# Mutating a minibinder against an MmcQ/YjbR family protein

The target is an MmcQ/YjbR family DNA-binding protein from Bacillota.

Target sequence: MENTEICAYATTLPNAKTDYKAEWGANRLLLDDKMFGLLGTNKVGTRILTLKLLPEDGELLREQYEAITPGYYMNKTHWNSIDLSSDQVSDELIKKMIDTSYYLILKSLTKKRQQEIADGINRGHSS

Starting binder sequence: QKLLSAEDYAKTKEKMHELVGEFMVNGTTDQAEEVKEAIKKYISEENASRLIELVIEAMKEDKSPLKIDKEVEDFLDEISQ

Backbone model:
């Protein structure tokens, strides 16, 4: 799955956007300016997508997939990195993991903000 | 030897990753004091304060997580001597 495809998929999620952070050489997947994914490279230049999961789900995926490892530079309990140069993780699984990470960040927002997003307030920012 | 133990080295890095991760996700440093308290037992209060200040400054300068991790490692390597 290419970087442009990952970013395009992420922006289909309600109120989600992406940007490119030149200082990091990475794309951010954002909901209300909170990051739910980081699309970049590791120390050796391998393309990676780092996403939030429940700790138990991350452990299960890492047992099944060598291409999934604890998150680089982040809380390793929740954050996991997908080696995008590997064919081991399907595009369908990547999309499910993006959905899960998005939902975990959505749950971290205020109850009022979660309701606004669910009600389809997409065109405007009240505050 | 006057080296920081390998275990304390690793625990300090892990705690610093919590602070860097908070900044990446939320743009905040609210955990800075909690992280400082946690690491001072590994590297001393003076070194903990200096490391926290170093990392916060690097994040405010918008340095990449890779570069910040290297600065943490260089700091820990230096105090291990």
């Amino acid at each position: 799955m290419e970087n442009t495809e990952i970013c395009a998929y992420a922006t289909t999620l309600p109120n989600a956007k992406t940007d490119y952070k030149a200082e990091w050489g990475a794309n951010r997947l954002l909901l209300d300016d909170k990051m739910f994914g980081l699309l970049g490279t590791n120390k050796v230049g391998t393309r990676i997508l780092t996403l939030k999961l429940l700790p138990e789900d991350g452990e299960l995926l890492r047992e099944q997939y060598e291409a999934i490892t604890p998150g680089y530079y982040m809380n390793k309990t929740h954050w996991n990195s997908i080696d995008l140069s590997s064919d081991q993780v399907s595009d369908e699984l990547i999309k499910k993991m993006i959905d899960t990470s998005y939902y975990l960040i959505l749950k971290s927002l205020t109850k009022k903000r979660q309701q606004e997003i669910a009600d389809g307030i997409n065109r405007g920012h009240s505050s | 030897q006057k080296l920081l133990s390998a275990e304390d080295y690793a625990k300090t890095k892990e705690k610093m990753h919590e602070l860097v991760g908070e900044f990446m996700v939320n743009g905040t440093t609210d955990q800075a004091e909690e992280v400082k308290e946690a690491i001072k037992k590994y590297i001393s209060e003076e070194n903990a304060s200096r490391l926290i200040e170093l990392v916060i400054e690097a994040m405010k300068e918008d340095k990449s997580p890779l570069k910040i991790d290297k600065e943490v490692e260089d700091f820990l390597d230096e105090i291990s001597q």

All structures and binding effects described here are computed predictions, not experimental measurements.

## Helix 3, helix 1 and the binder loop

Problem: Binder Glu45, in helix 3, has no lasting contact with the target. What does reversing its charge with E45K do?

Solution: Predicted affinity is lower than for the starting binder, which remains the reference, meaning the best design so far. The mutant cannot be placed reliably on the target, and the contacts do not explain why.

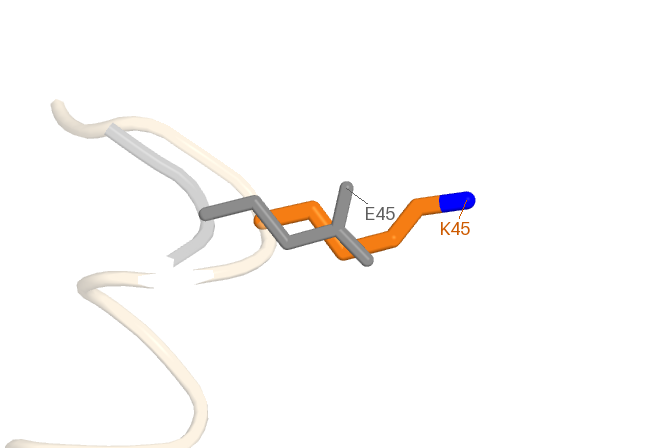
E45K, with no target residue near enough to draw; close-ups show the old side chain in gray, the new one in orange and any target residues in blue. Only one of the repeated predictions is pictured each time, with dashes for its possible hydrogen bonds; the text follows the consensus of the predictions, so the two can differ.

Problem: Asp62, in the binder loop, forms a salt bridge with target Lys21 and rests against the like-charged target Glu23. How does D62P fare?

Solution: Predicted affinity is much lower, and the binding mode is uncertain. Proline removes the charge and restricts the backbone, either of which could unsettle the loop.

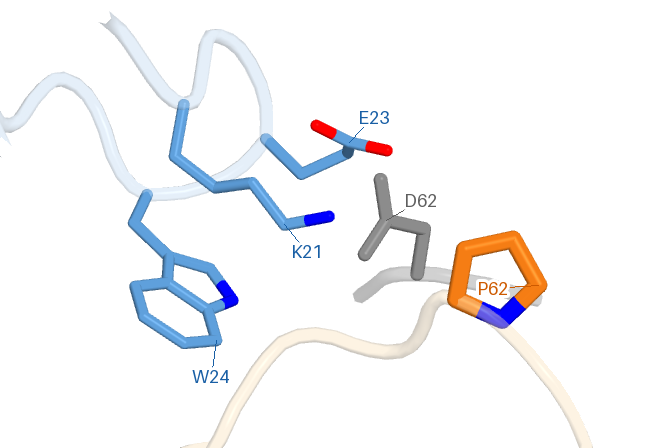
D62P beside target Lys21, Glu23 and Trp24.

Problem: In binder helix 1, Glu18 grazes target Asn75, while Val25 lies against target Trp79 and shares a backbone hydrogen bond with target Met35. What follows from E18R with V25E?

Solution: The pair gives lower predicted affinity and no dependable model of the complex. A carboxylate may be poorly suited to the nonpolar surroundings of position 25, but neither mutation is tested alone.

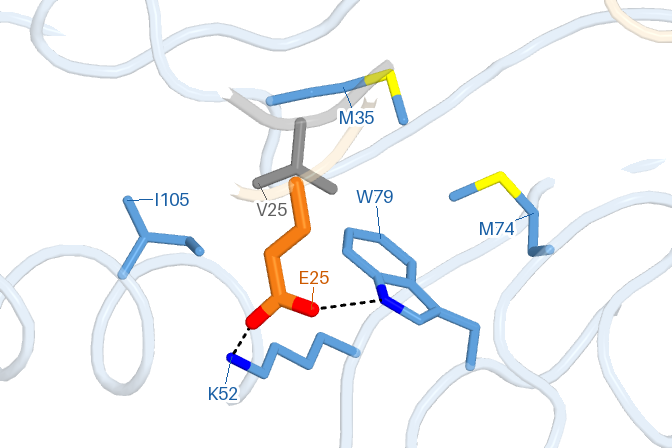
V25E among target Met35, Lys52, Met74, Trp79 and Ile105.

Problem: D62W puts a large aromatic ring in place of the binder aspartate that pairs with target Lys21. What is the effect?

Solution: Predicted affinity is lower, with no clear placement of the binder. Tryptophan and proline both forfeit the salt bridge, which suggests that it contributes.

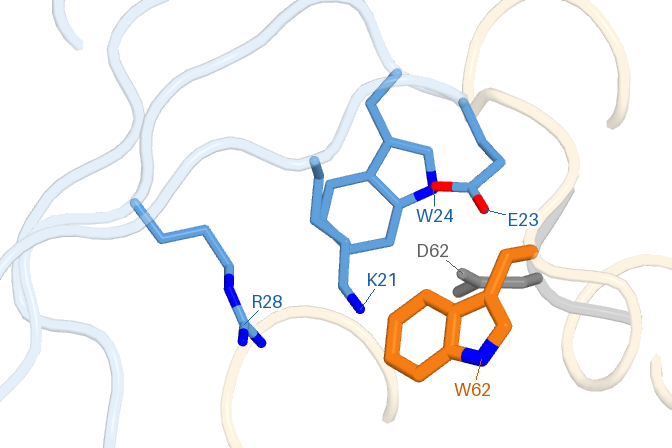
D62W with target Lys21, Glu23, Trp24 and Arg28.

## The surface around target Trp24 and Tyr73

Problem: Binder Lys63 hydrogen-bonds through its backbone to target Trp24, and binder Ser64 sits against the same residue. How do K63Y and S64W affect the design?

Solution: They leave predicted affinity much lower. The new contacts cannot be read with confidence, but adjacent bulky rings might crowd the target tryptophan or reshape the loop.

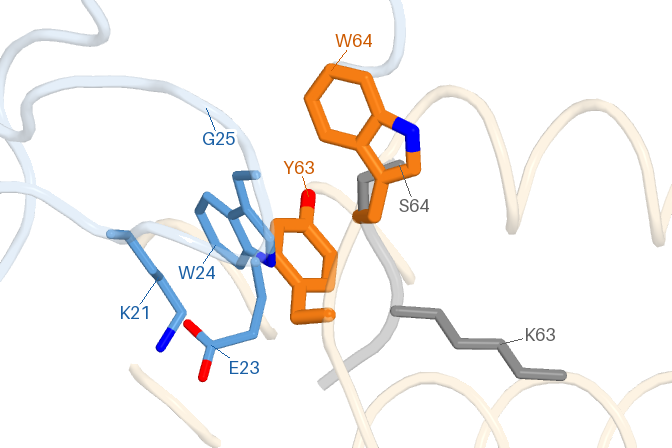
K63Y and S64W laid onto the reference pose, near target Lys21, Glu23, Trp24 and Gly25.

Problem: At the start of binder helix 4, Pro65 touches target Trp24 and Tyr73, and Leu66 touches target Lys43 and Tyr73. What happens with P65L and L66I?

Solution: Predicted affinity is much lower, and no trustworthy pose emerges. Both positions stay hydrophobic, so shape or backbone preference probably matters. Proline suits the start of a helix and can lie flat against aromatic rings, though the isoleucine may share the blame.

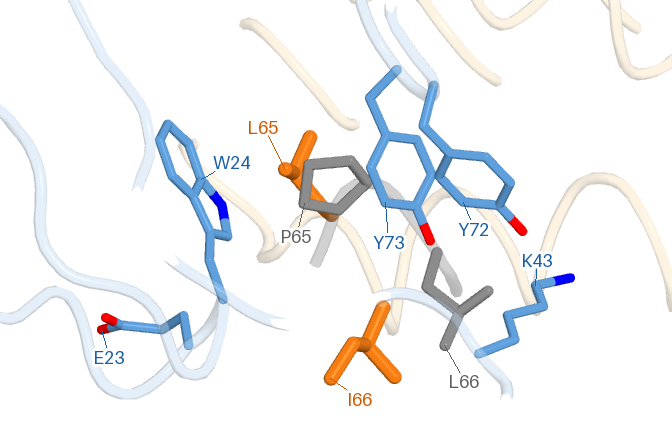
P65L and L66I near target Trp24, Lys43, Tyr72 and Tyr73.

Problem: D62E lengthens the binder acid facing target Lys21, while L66Q places a polar group where leucine meets target Lys43 and Tyr73. How does this design compare?

Solution: Its predicted affinity is lower, and its position on the target is unresolved. The loop may need aspartate's shorter reach as well as its charge, but the glutamine could also be responsible.

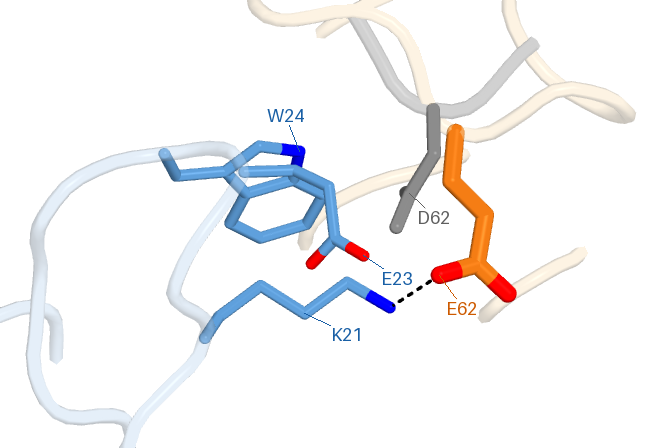
D62E next to target Lys21, Glu23 and Trp24.

Problem: Binder Val20, in helix 1, only brushes target Tyr73, and binder Lys70, in helix 4, has no consistent partner. What do V20M and K70D do together?

Solution: Predicted affinity is much higher, and both mutations enter the reference. Binder Met20 now presses against target Tyr73, as does binder Met24, while binder Asp70 forms a salt bridge with target Lys43. Fuller packing around the tyrosine and a better charge match are both plausible causes, and this design cannot separate them.

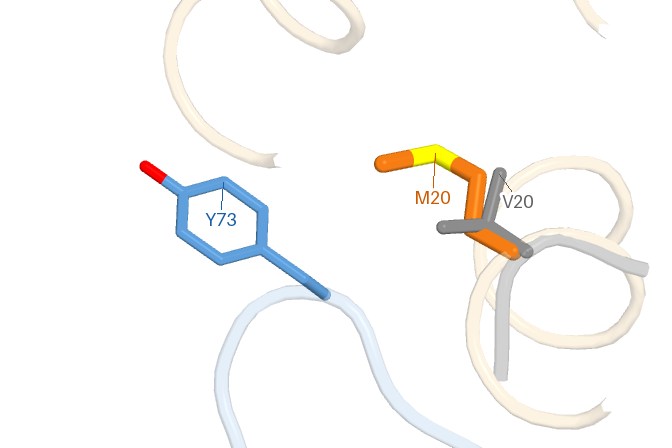
V20M beside target Tyr73.

Problem: Binder Leu66 still lies against target Lys43 and Tyr73. What does L66R do on its own?

Solution: Predicted affinity is higher, so L66R is carried forward. Arginine keeps those contacts and hydrogen-bonds to the backbone of target Thr41 and Asn42, while binder His17 gains packing against target Met74. This partly polar patch may suit arginine better than leucine, though the gain could come from removing leucine as much as from the new bonds.

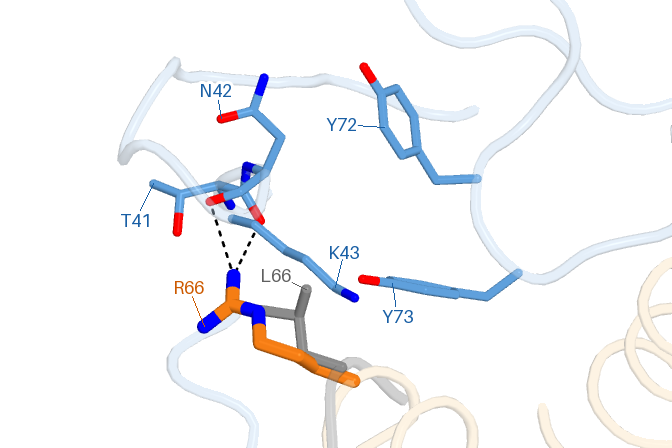
L66R with target Thr41, Asn42, Lys43, Tyr72 and Tyr73.

## The contact faces of helices 1 and 4

Problem: Binder His17 contacts target Tyr73 and Met74 and hydrogen-bonds to target Lys76. Binder Pro65 rests on target Trp24 and Tyr73. What results from H17Y with P65I?

Solution: The result is much lower predicted affinity, without a reliable bound structure. Tyrosine may be too large for the histidine's site, and replacing proline may again disturb the start of helix 4.

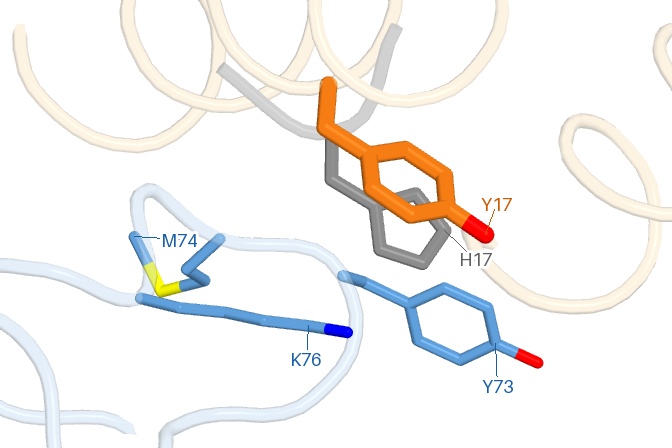
H17Y near target Tyr73, Met74 and Lys76.

Problem: Binder Val25 meets target Trp79 and bonds to the backbone of target Met35. Binder Arg66 reaches target Thr41, Asn42, Lys43 and Tyr73. How do V25L and R66E fare?

Solution: Predicted affinity is much lower. Leu25 touches target Met35, Met74 and Trp79, but the backbone hydrogen bond is gone, and binder Met24 loses contact with target Met35. Glu66 retains only target Tyr73. The larger leucine may push helix 1 out of position, although the charge reversal could contribute too.

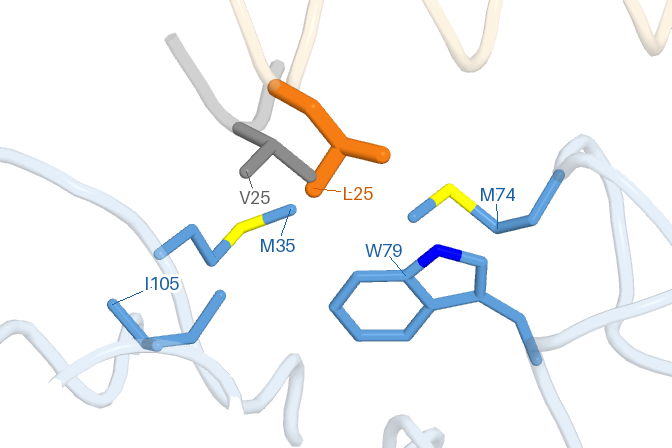
V25L among target Met35, Met74, Trp79 and Ile105.

Problem: Binder Glu18 now leans on target Asn75, and binder Asp70 pairs with target Lys43. What is the effect of E18D with D70T?

Solution: This design has higher predicted affinity and becomes the reference. Asp18 stays against target Asn75 and adds a hydrogen bond to it, whereas Thr70 makes no persistent contact. The shorter acid may line up better with the asparagine, though its effect is not isolated. The salt bridge from position 70 appears dispensable in this setting.

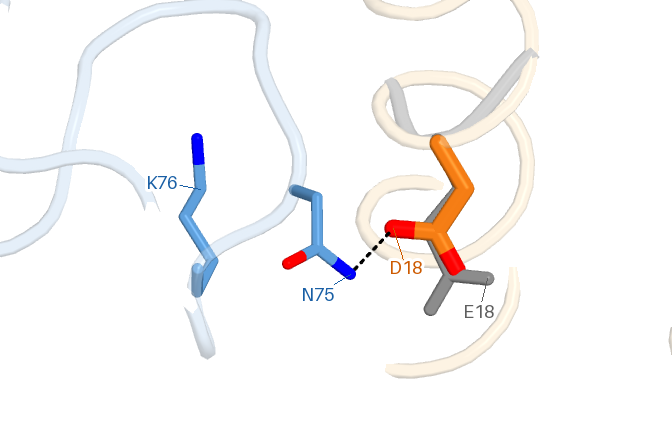
E18D beside target Asn75 and Lys76.

Problem: Binder His17 engages target Tyr73, Met74 and Lys76. Binder Asp62 pairs with target Lys21 and now has a backbone hydrogen bond to target Trp24. What happens with H17L and D62F?

Solution: Predicted affinity is much lower. Leu17 touches only target Tyr73, and Phe62 merely rests on target Lys21. Binder Asp18 and Met24 lose their packing against target Asn75 and Tyr73, respectively, and binder Arg66 loses a hydrogen bond to target Thr41. Such scattered losses suggest that the replaced polar residues help align the whole binder.

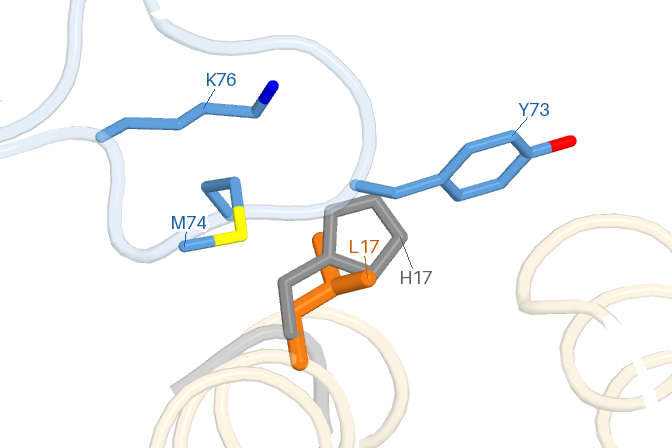
H17L with target Tyr73, Met74 and Lys76.

Problem: Binder Asp18 hydrogen-bonds to target Asn75, and Glu73 in binder helix 4 forms a salt bridge with target Lys43. How does D18L with E73I compare?

Solution: Predicted affinity comes out lower. Leu18 touches target Asn75 without bonding to it, and Ile73 has no stable partner. Hydrogen bonds from binder His17 to target Lys76 and from binder Arg66 to target Thr41 also disappear. Nonpolar side chains probably offer these polar partners too little in exchange.

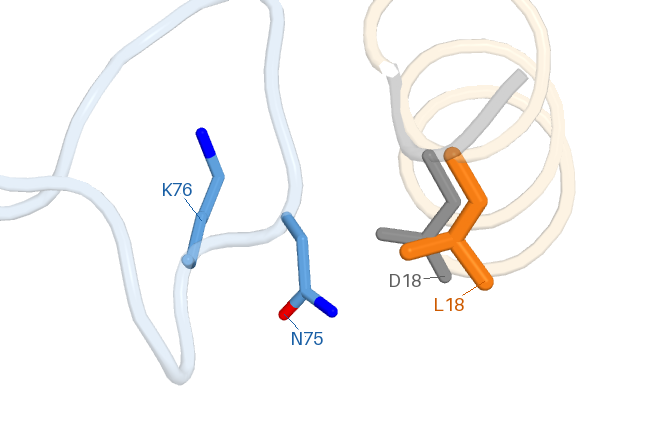
D18L near target Asn75 and Lys76.

## The patches at target Thr41 and Met74

Problem: Binder Arg66 hydrogen-bonds to target Thr41 and Asn42 and lies along target Lys43 and Tyr73. What does removing its side chain with R66G do?

Solution: Predicted affinity is about unchanged, and the reference keeps arginine. Glycine only skims target Lys43 and Tyr73, and binder Asp62 loses its backbone bond to target Trp24. The contacts do not explain this tolerance. Perhaps arginine's bonds barely repay the cost of ordering and desolvating it, and its earlier advantage partly reflects the removal of leucine.

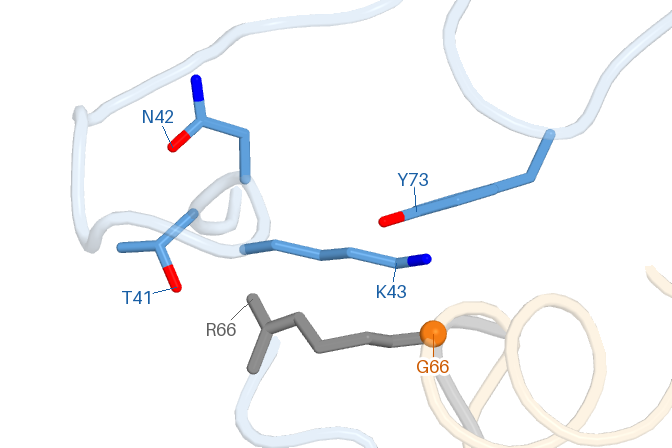
R66G beside target Thr41, Asn42, Lys43 and Tyr73.

Problem: Binder Ser64 touches target Trp24, and binder Arg66 bonds to target Thr41 and Asn42. What follows from S64H with R66W?

Solution: Together they give lower predicted affinity. His64 keeps the contact with target Trp24 and adds a hydrogen bond to its backbone. Trp66 lies against target Lys43 and Tyr73 without arginine's hydrogen bonds. Binder Asp62 loses its bond to target Trp24, and binder Glu73 its salt bridge with target Lys43. Since glycine is tolerated at position 66, added bulk seems a likelier cause than the missing arginine.

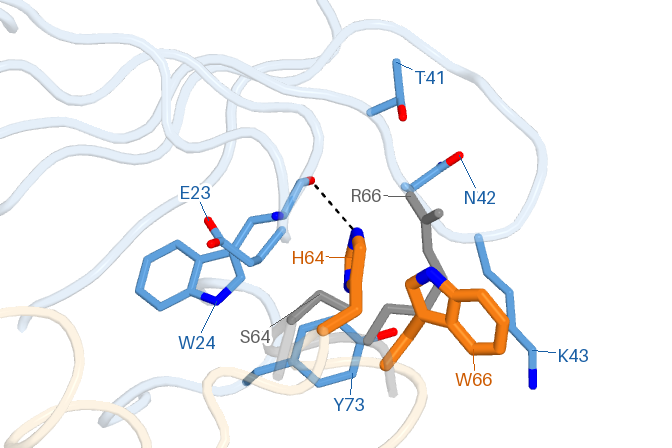
S64H and R66W with target Trp24, Thr41, Asn42, Lys43 and Tyr73.

Problem: Binder His17 sits against target Tyr73 and Met74 and bonds to target Lys76. One helical turn along, binder Gly21 lightly contacts the same tyrosine and methionine. What do H17I and G21F do?

Solution: Predicted affinity is much lower, and the bound arrangement is uncertain. Glycine may let helix 1 approach more closely than phenylalanine allows, but the loss of histidine could also account for the result.

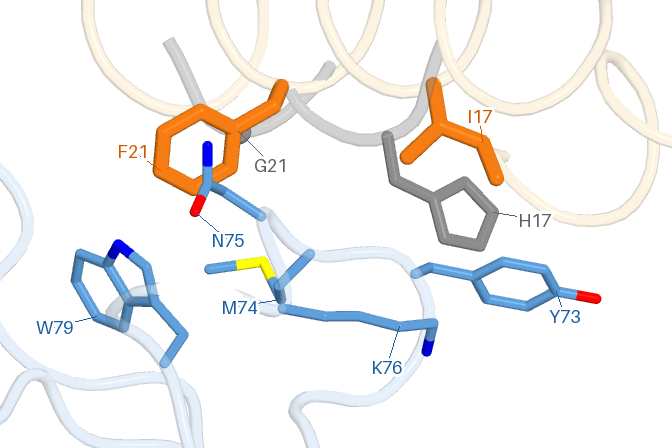
H17I and G21F near target Tyr73, Met74, Asn75, Lys76 and Trp79.

## The whole interface

The best design carries E18D, V20M, L66R and K70T relative to the starting binder. Its predicted affinity is much higher, and its interface is modelled with confidence.

Final binder sequence: QKLLSAEDYAKTKEKMHDLMGEFMVNGTTDQAEEVKEAIKKYISEENASRLIELVIEAMKEDKSPRKIDTEVEDFLDEISQ

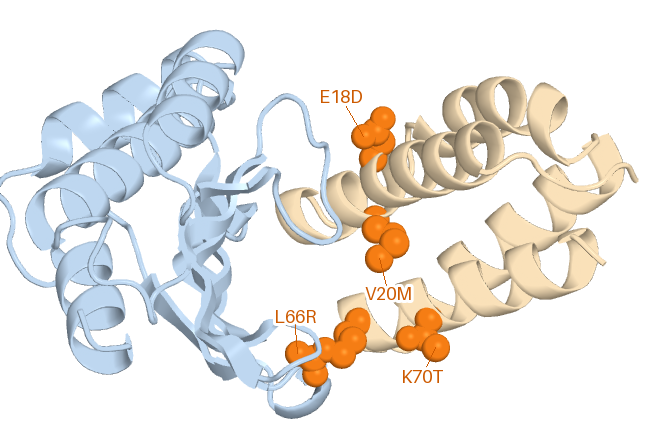
The final complex, with the target in pale blue, the binder in pale orange and side chains that differ from the start as orange spheres.

The predictions favor a close fit over target Trp24, Met35, Tyr73, Met74 and Trp79, supplied by binder Met24, Val25, Ser64 and Pro65. Backbone hydrogen bonds to target Met35 and Trp24 accompany this packing. Binder Met20 arrives with a large predicted gain, but it is never tested alone and is not among the final contacts.

Around that core, the predictions favor matched polar partners: binder His17 for target Lys76, Asp18 for target Asn75, Asp62 for target Lys21 and Glu73 for target Lys43. Of these, only Asp62 is probed by single mutations. Binder position 66 does about equally well with arginine or glycine, and position 70 need not be acidic.

The changes to avoid, judging mostly from paired mutations, are replacing binder His17, Asp62 or Pro65, enlarging binder positions 21, 25 or 64, and trading polar contacts for hydrophobic bulk.